# Designing a nanobody against the toxin HigB

Our target is a bacterial HigB family toxin from a type II toxin-antitoxin system.

Target sequence: MRVIAVSTLRSFWDRYPDAEQPLKAWLVEATSASWTQPADIKAQYRNASVLKNRRVVFNIKGNDYRLIVAIAYKLQIVYVKFVGTHKEYDAVDAETVEMA

Starting nanobody, numbered sequentially rather than by an antibody scheme: QVQLQESGGGLVQPGGSLRLSCAASGFTFDDYYSSWVRQAPGEGREWVSVIIEYVDILYYVDSVKGRFTIARDNVKNTLYLLMDSLKSDDTAVYYCAKKAYDDGGIRITYWGQGTQVTVSS

The predicted pose of the binder on its target:
Amino acid sequence: MRVIAVSTLRSFWDRYPDAEQPLKAWLVEATSASWTQPADIKAQYRNASVLKNRRVVFNIKGNDYRLIVAIAYKLQIVYVKFVGTHKEYDAVDAETVEMA
Amino acid sequence: QVQLQESGGGLVQPGGSLRLSCAASGFTFDDYYSSWVRQAPGEGREWVSVIIEYVDILYYVDSVKGRFTIARDNVKNTLYLLMDSLKSDDTAVYYCAKKAYDDGGIRITYWGQGTQVTVSS
């Protein structure tokens, strides 16, 4: 998959340095992957939450961080919609959040 | 035809150093993903180091940070893994892997045949 925008992840781990390695590991896996349907993601990430509107919530560094993406399966693109702490995640609607 | 050829493996003592090379041919470089992957006997494959060039991302697995360095020479079309302070746990077959597009425009991963690294006293 092509991941857009990685600058959002980089800005986050500049503020939360312990997220850098887990997010990079996720990024390596996502960039290597060719997900064609939500089941492919659940097979690779059993704890991921598949939502409406082609959104997925990933757990990063256990329960410390949440990553919300939207996936264009036909285009093989993953759009980063949100990355934050679990407290920040509790304050957003995962199905509708957009990056500004 | 895409071809990857690893070299530079061998037997080395703990604390020693090796440089692995991966020569690529048959590419027009529209290349954004280059990696070293290792597999120890009876274990799954593990990404050792990855370059994702279009976003300037460099990754090392935690067990090799500070000891291994990935480098690329675009003139020679060669990927390197510089391995210092080798440990017995680094014993594995090391593969280079690279993404390219097939004739149908699908991204696929090409693998080399691997080179053995053995760290033993």

All the structures and binding effects we discuss are computed predictions, and experiments might tell a different story.

## 1. Tyr54 to Trp

We begin in the binder's CDR2 with Tyr54 to Trp, which is predicted to impair binding. The tyrosine rests against target Arg2 and hydrogen bonds to the backbone of target Val3, whereas the mutant cannot be placed reliably. Tryptophan is still aromatic, but it probably cannot stand in for the tyrosine hydroxyl. The starting design remains our incumbent, the best so far.

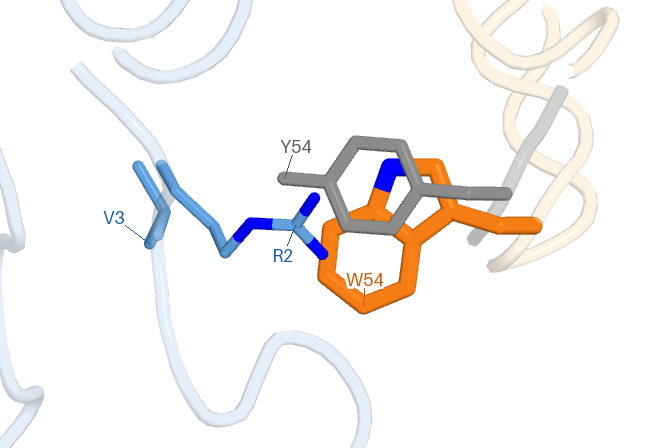
Tyr54 to Trp, with the old side chain in gray, the new one in orange, and target Arg2 and Val3 in blue. In every panel, a dashed line is a polar contact in that particular model; only those that persist from model to model count as bonds in the text.

## 2. Val50 to Tyr

Changing Val50 to Tyr, also in CDR2, is expected to hurt badly. The small valine meets Val28 on a target helix, and with tyrosine no convincing complex emerges. The likely trouble is too little room for a ring.

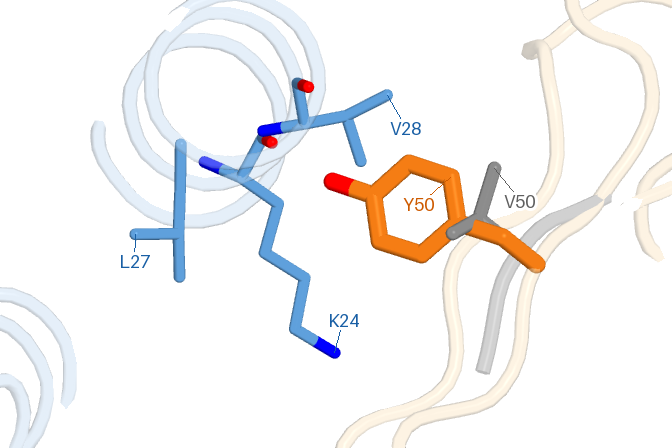
Val50 to Tyr, laid onto the earlier design's pose, with target Lys24, Leu27 and Val28.

## 3. Ile57 to Leu

Ile57 to Leu in CDR2 leaves predicted binding about the same. Isoleucine touches target Val6, Trp13 and Leu27. Leucine keeps only Leu27, and binder Ile52 also loses touch with target Val28. These losses don't explain the even result, though a similarly sized hydrophobic residue may be enough here. We keep isoleucine.

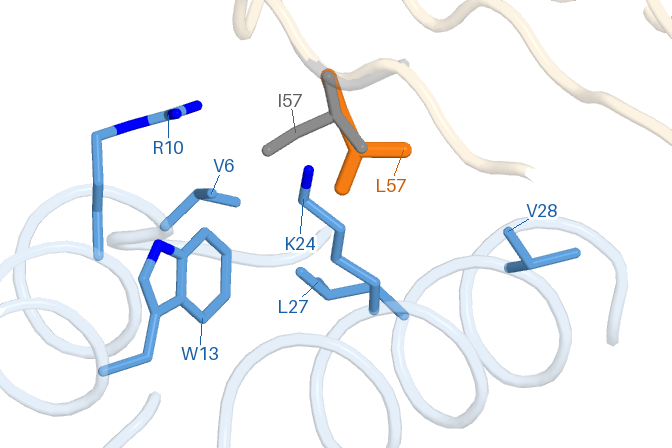
Ile57 to Leu among target Val6, Arg10, Trp13, Lys24, Leu27 and Val28.

## 4. Tyr59 to Leu

With Tyr59 to Leu, we get a far poorer predicted binder. This CDR2 tyrosine lies along a target helix, across Gln21, Lys24, Ala25 and Val28. The mutant has no dependable docked position, which suggests that leucine cannot cover the same surface as the broad, flat ring.

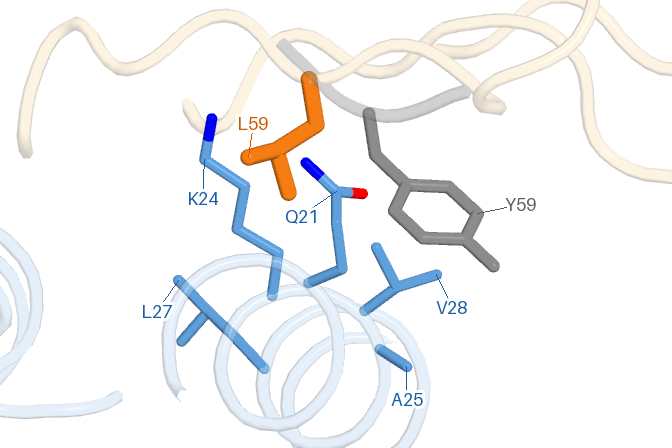
Tyr59 to Leu beside target Gln21, Lys24, Ala25, Leu27 and Val28.

## 5. Leu58 to Gly

Next door, Leu58 to Gly is predicted to weaken binding severely. Leu58 hydrogen bonds to target Lys24 through its own backbone, which glycine could in principle do too, yet the mutant's placement becomes uncertain. Perhaps the flexibility of glycine loosens the stretch of CDR2 that presents Ile57 and Tyr59.

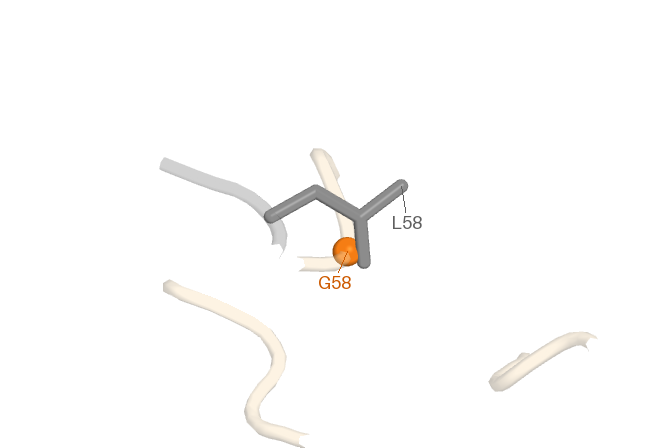
Leu58 to Gly, laid onto the earlier design's pose, with no target residue close enough to draw.

## 6. Tyr59 to Thr

Now take Tyr59 to Thr, a mutant predicted to bind far worse. We remove the ring that spans the target helix from Gln21 to Val28, and no trustworthy arrangement results. Neither hydrophobic leucine nor small, polar threonine replaces it, so the size and shape of tyrosine seem to matter.

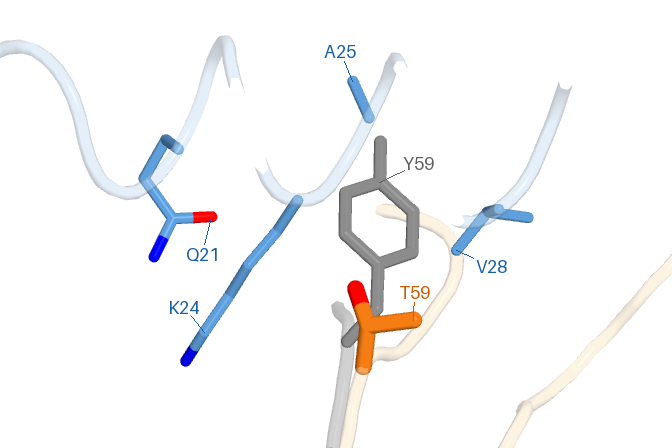
Tyr59 to Thr beside target Gln21, Lys24, Ala25 and Val28.

## 7. Tyr54 to Leu

The substitution Tyr54 to Leu is expected to hurt. Tyrosine engages target Arg2 and the Val3 backbone, while the mutant's binding mode is unresolved. A leucine side chain cannot form hydrogen bonds, so this again points to the hydroxyl. Our incumbent is still the starting design.

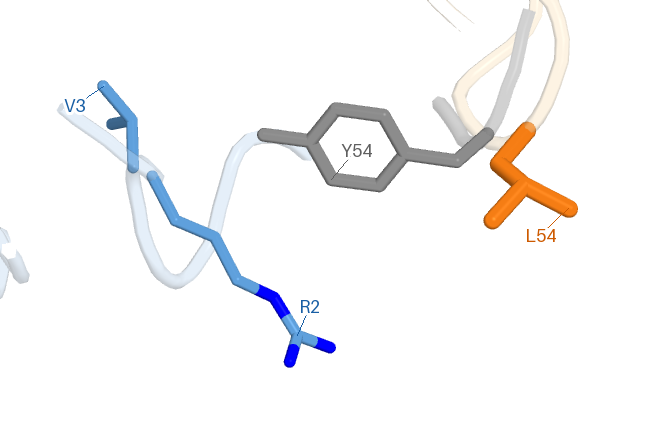
Tyr54 to Leu next to target Arg2 and Val3.

## 8. Tyr101 to Gln

Moving to CDR3, Tyr101 to Gln is predicted to improve binding greatly. Notice that neither residue makes a lasting contact with the target, and the changes all appear elsewhere. Binder Tyr54 now touches and hydrogen bonds to target Thr31, and binder Ile57 trades target Val6 for Arg10. Meanwhile, binder Ile52 and Lys99 stop packing against target Thr31 and Ser32, respectively.

The effect looks indirect, perhaps a change in CDR3 that lets the nanobody settle differently, but the contacts don't establish the cause. This mutant becomes the incumbent, and we carry Gln101 forward.

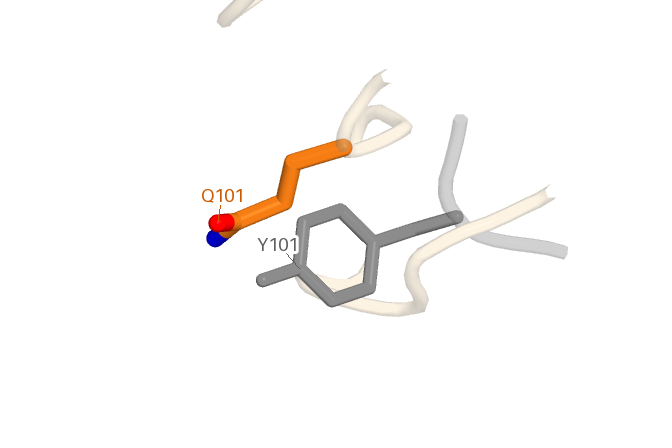
Tyr101 to Gln, with no target residue near enough to show.

## 9. Tyr54 to His

On this new background, Tyr54 to His is predicted to impair binding sharply. The tyrosine now leans on target Arg2 and Thr31, with hydrogen bonds to Thr31 and the Val3 backbone. With histidine, the complex is poorly defined. Histidine can hydrogen bond, but like tryptophan and leucine, it presumably fails to put a suitable group where the hydroxyl sits.

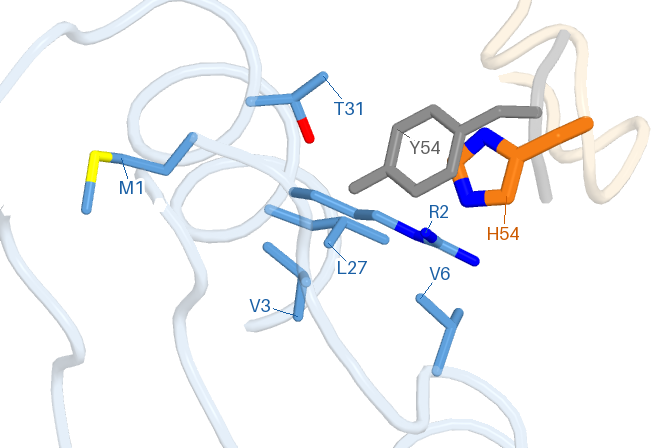
Tyr54 to His among target Met1, Arg2, Val3, Val6, Leu27 and Thr31.

## 10. Val55 to Ile

Predicted binding hardly moves with Val55 to Ile in CDR2. Isoleucine preserves the contact with target Val6 and the hydrogen bond from its own backbone to target Arg10, and it also reaches target Leu27. Packing against target Thr31 passes from binder Tyr54 to Ile52. The extra carbon seems to fit without a net benefit, so valine stays.

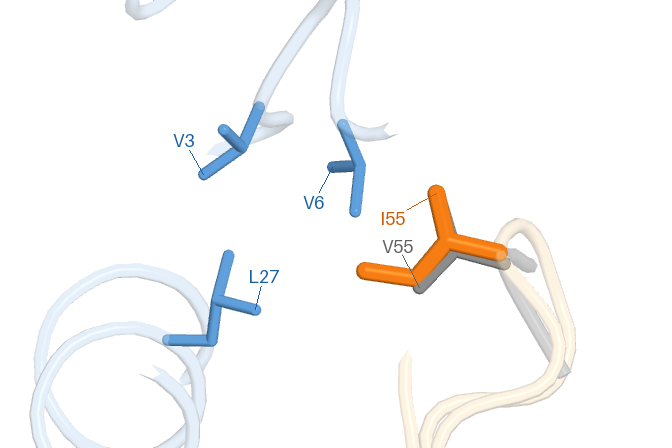
Val55 to Ile near target Val3, Val6 and Leu27.

## 11. Val50 to Trp

Val50 to Trp gives us a much poorer predicted binder. In place of valine's contact with target Val28, we have a nanobody with no clear seat on the target. Tyrosine and tryptophan both fare badly here, so crowding is a reasonable interpretation.

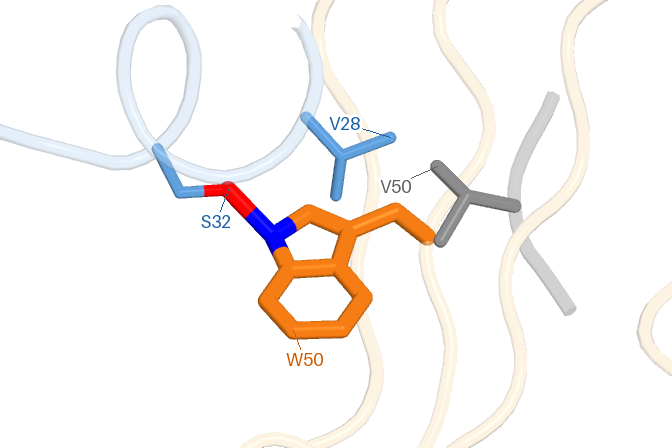
Val50 to Trp beside target Val28 and Ser32.

## 12. Tyr33 to Met

In CDR1, Tyr33 to Met is predicted to strengthen binding. The incumbent's tyrosine sits against target Thr31 and Ser32, and so does methionine, so a change of partners cannot explain the gain. Possibly the flexible side chain fits this part of the helix more comfortably than a rigid ring. Our incumbent now carries both Met33 and Gln101.

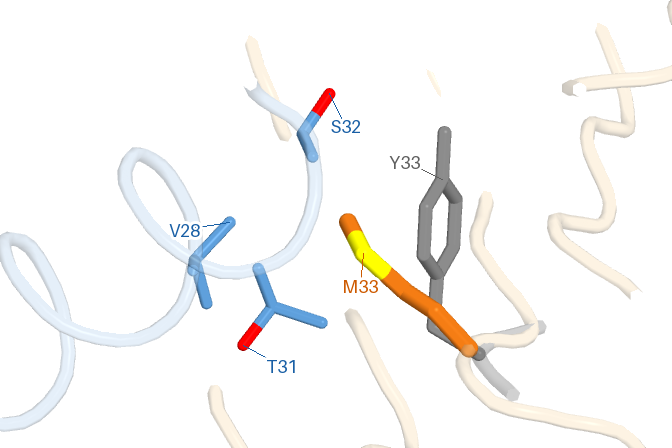
Tyr33 to Met with target Val28, Thr31 and Ser32.

## 13. Tyr32 to Arg

One residue earlier, Tyr32 to Arg is expected to hurt a great deal. In the incumbent, this tyrosine lies against target Arg2. The new arginine touches target Thr31, but it also brings its positive charge close to Arg2. Repulsion is the likely problem, and a regained contact between binder Ile57 and target Val6 does not make up for it.

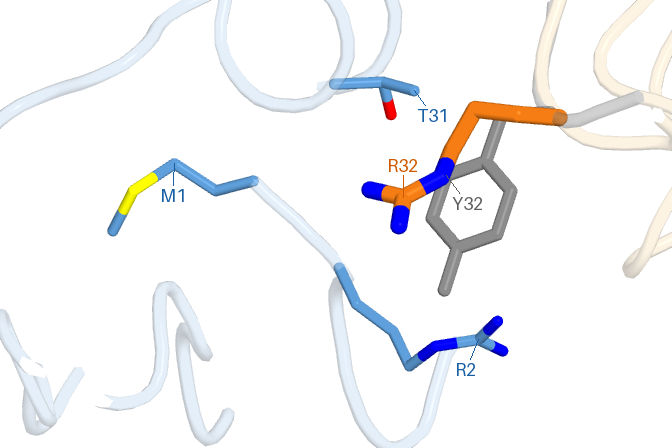
Tyr32 to Arg near target Met1, Arg2 and Thr31.

## 14. Ile52 to Phe

Back in CDR2, the Ile52 to Phe mutant is predicted to bind much worse. Phenylalanine retains isoleucine's contacts with target Leu27 and Val28, and even adds Thr31. But consider its neighbors: binder Met33 loses target Ser32, binder Tyr54 loses target Arg2, and framework Trp47 loses its hydrogen bond to target Glu29. The larger ring may act as a wedge, disturbing the surrounding interface.

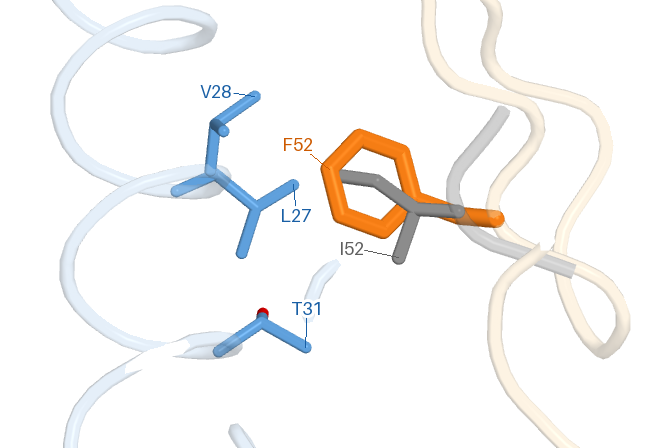
Ile52 to Phe beside target Leu27, Val28 and Thr31.

## 15. Tyr32 to Ile

Tyr32 to Ile is expected to make little difference. Where tyrosine rests on target Arg2, isoleucine only grazes Arg2 and Thr31, while binder Arg107 gains a hydrogen bond to the backbone of target Gln76. The ring therefore seems dispensable, which supports charge as the trouble with arginine at this position. The incumbent keeps Tyr32.

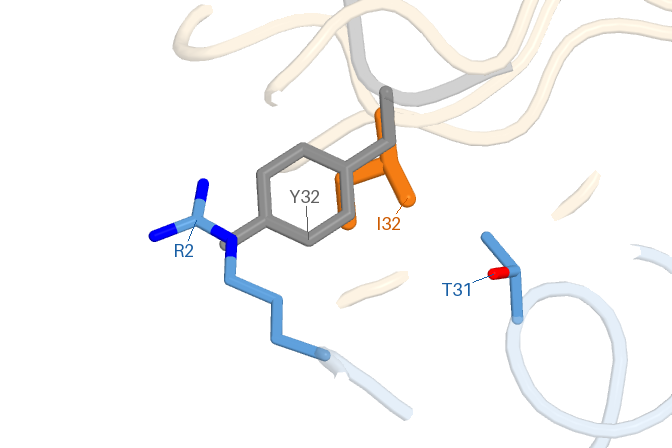
Tyr32 to Ile near target Arg2 and Thr31.

## 16. Arg107 to Leu

With Arg107 to Leu in CDR3, predicted binding is essentially unchanged. Arg107 hydrogen bonds to the backbone of target Thr31 in the starting design, but it has no persistent target partner in the incumbent, and leucine finds none either. Binder Met33 picks up target Val28 without evident benefit. We leave this substitution behind.

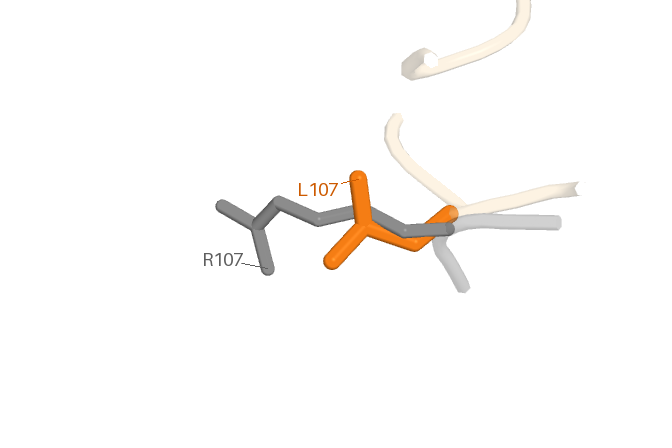
Arg107 to Leu, with no target residue close enough to appear.

## What this target wants from a binder

The best design combines Tyr101 to Gln with Tyr33 to Met. It is predicted to bind far better than the starting nanobody, and its interface is modelled with confidence.

Final sequence: QVQLQESGGGLVQPGGSLRLSCAASGFTFDDYMSSWVRQAPGEGREWVSVIIEYVDILYYVDSVKGRFTIARDNVKNTLYLLMDSLKSDDTAVYYCAKKAQDDGGIRITYWGQGTQVTVSS

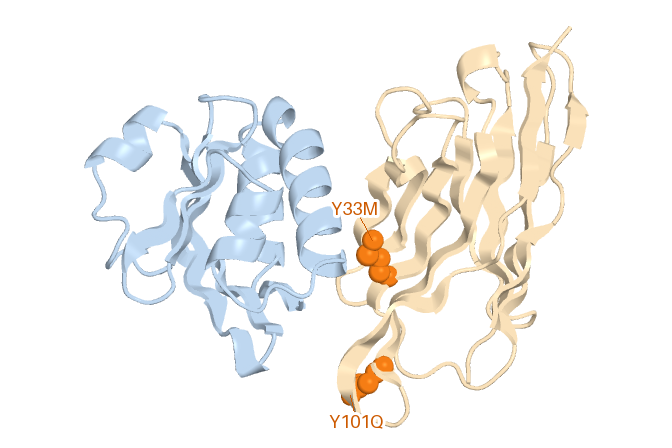
The whole final complex, with the target in pale blue, the binder in pale orange, and the changed side chains, Met33 and Gln101, as orange spheres.

So what should we take away? The predictions favor an interface carried mainly by CDR2, set against the target's helical surface from Gln21 to Ser32. They favor tyrosine at binder position 59, apparently for its broad ring, and at 54, apparently for a hydroxyl that reaches target Val3 and Thr31. Compact hydrophobic side chains suit positions 50 and 52 against target Val28, while 55 and 57 tolerate the closely related aliphatic residues tried.

Around that center, binder Trp47 hydrogen bonds to target Glu29, binder Tyr60, Asp62 and Lys65 to target Gln21, and binder Lys99 to the target backbone from Thr31 to Ala33, although no mutant tests these binder positions. Methionine is favored over tyrosine at binder position 33, and glutamine over tyrosine at 101, even without a steady contact there.

As for what to avoid in the binder, the predictions argue against aromatic bulk at 50 or 52, glycine at 58, replacing the tyrosine at 54 or 59, and a positive charge at 32 beside the target's Arg2.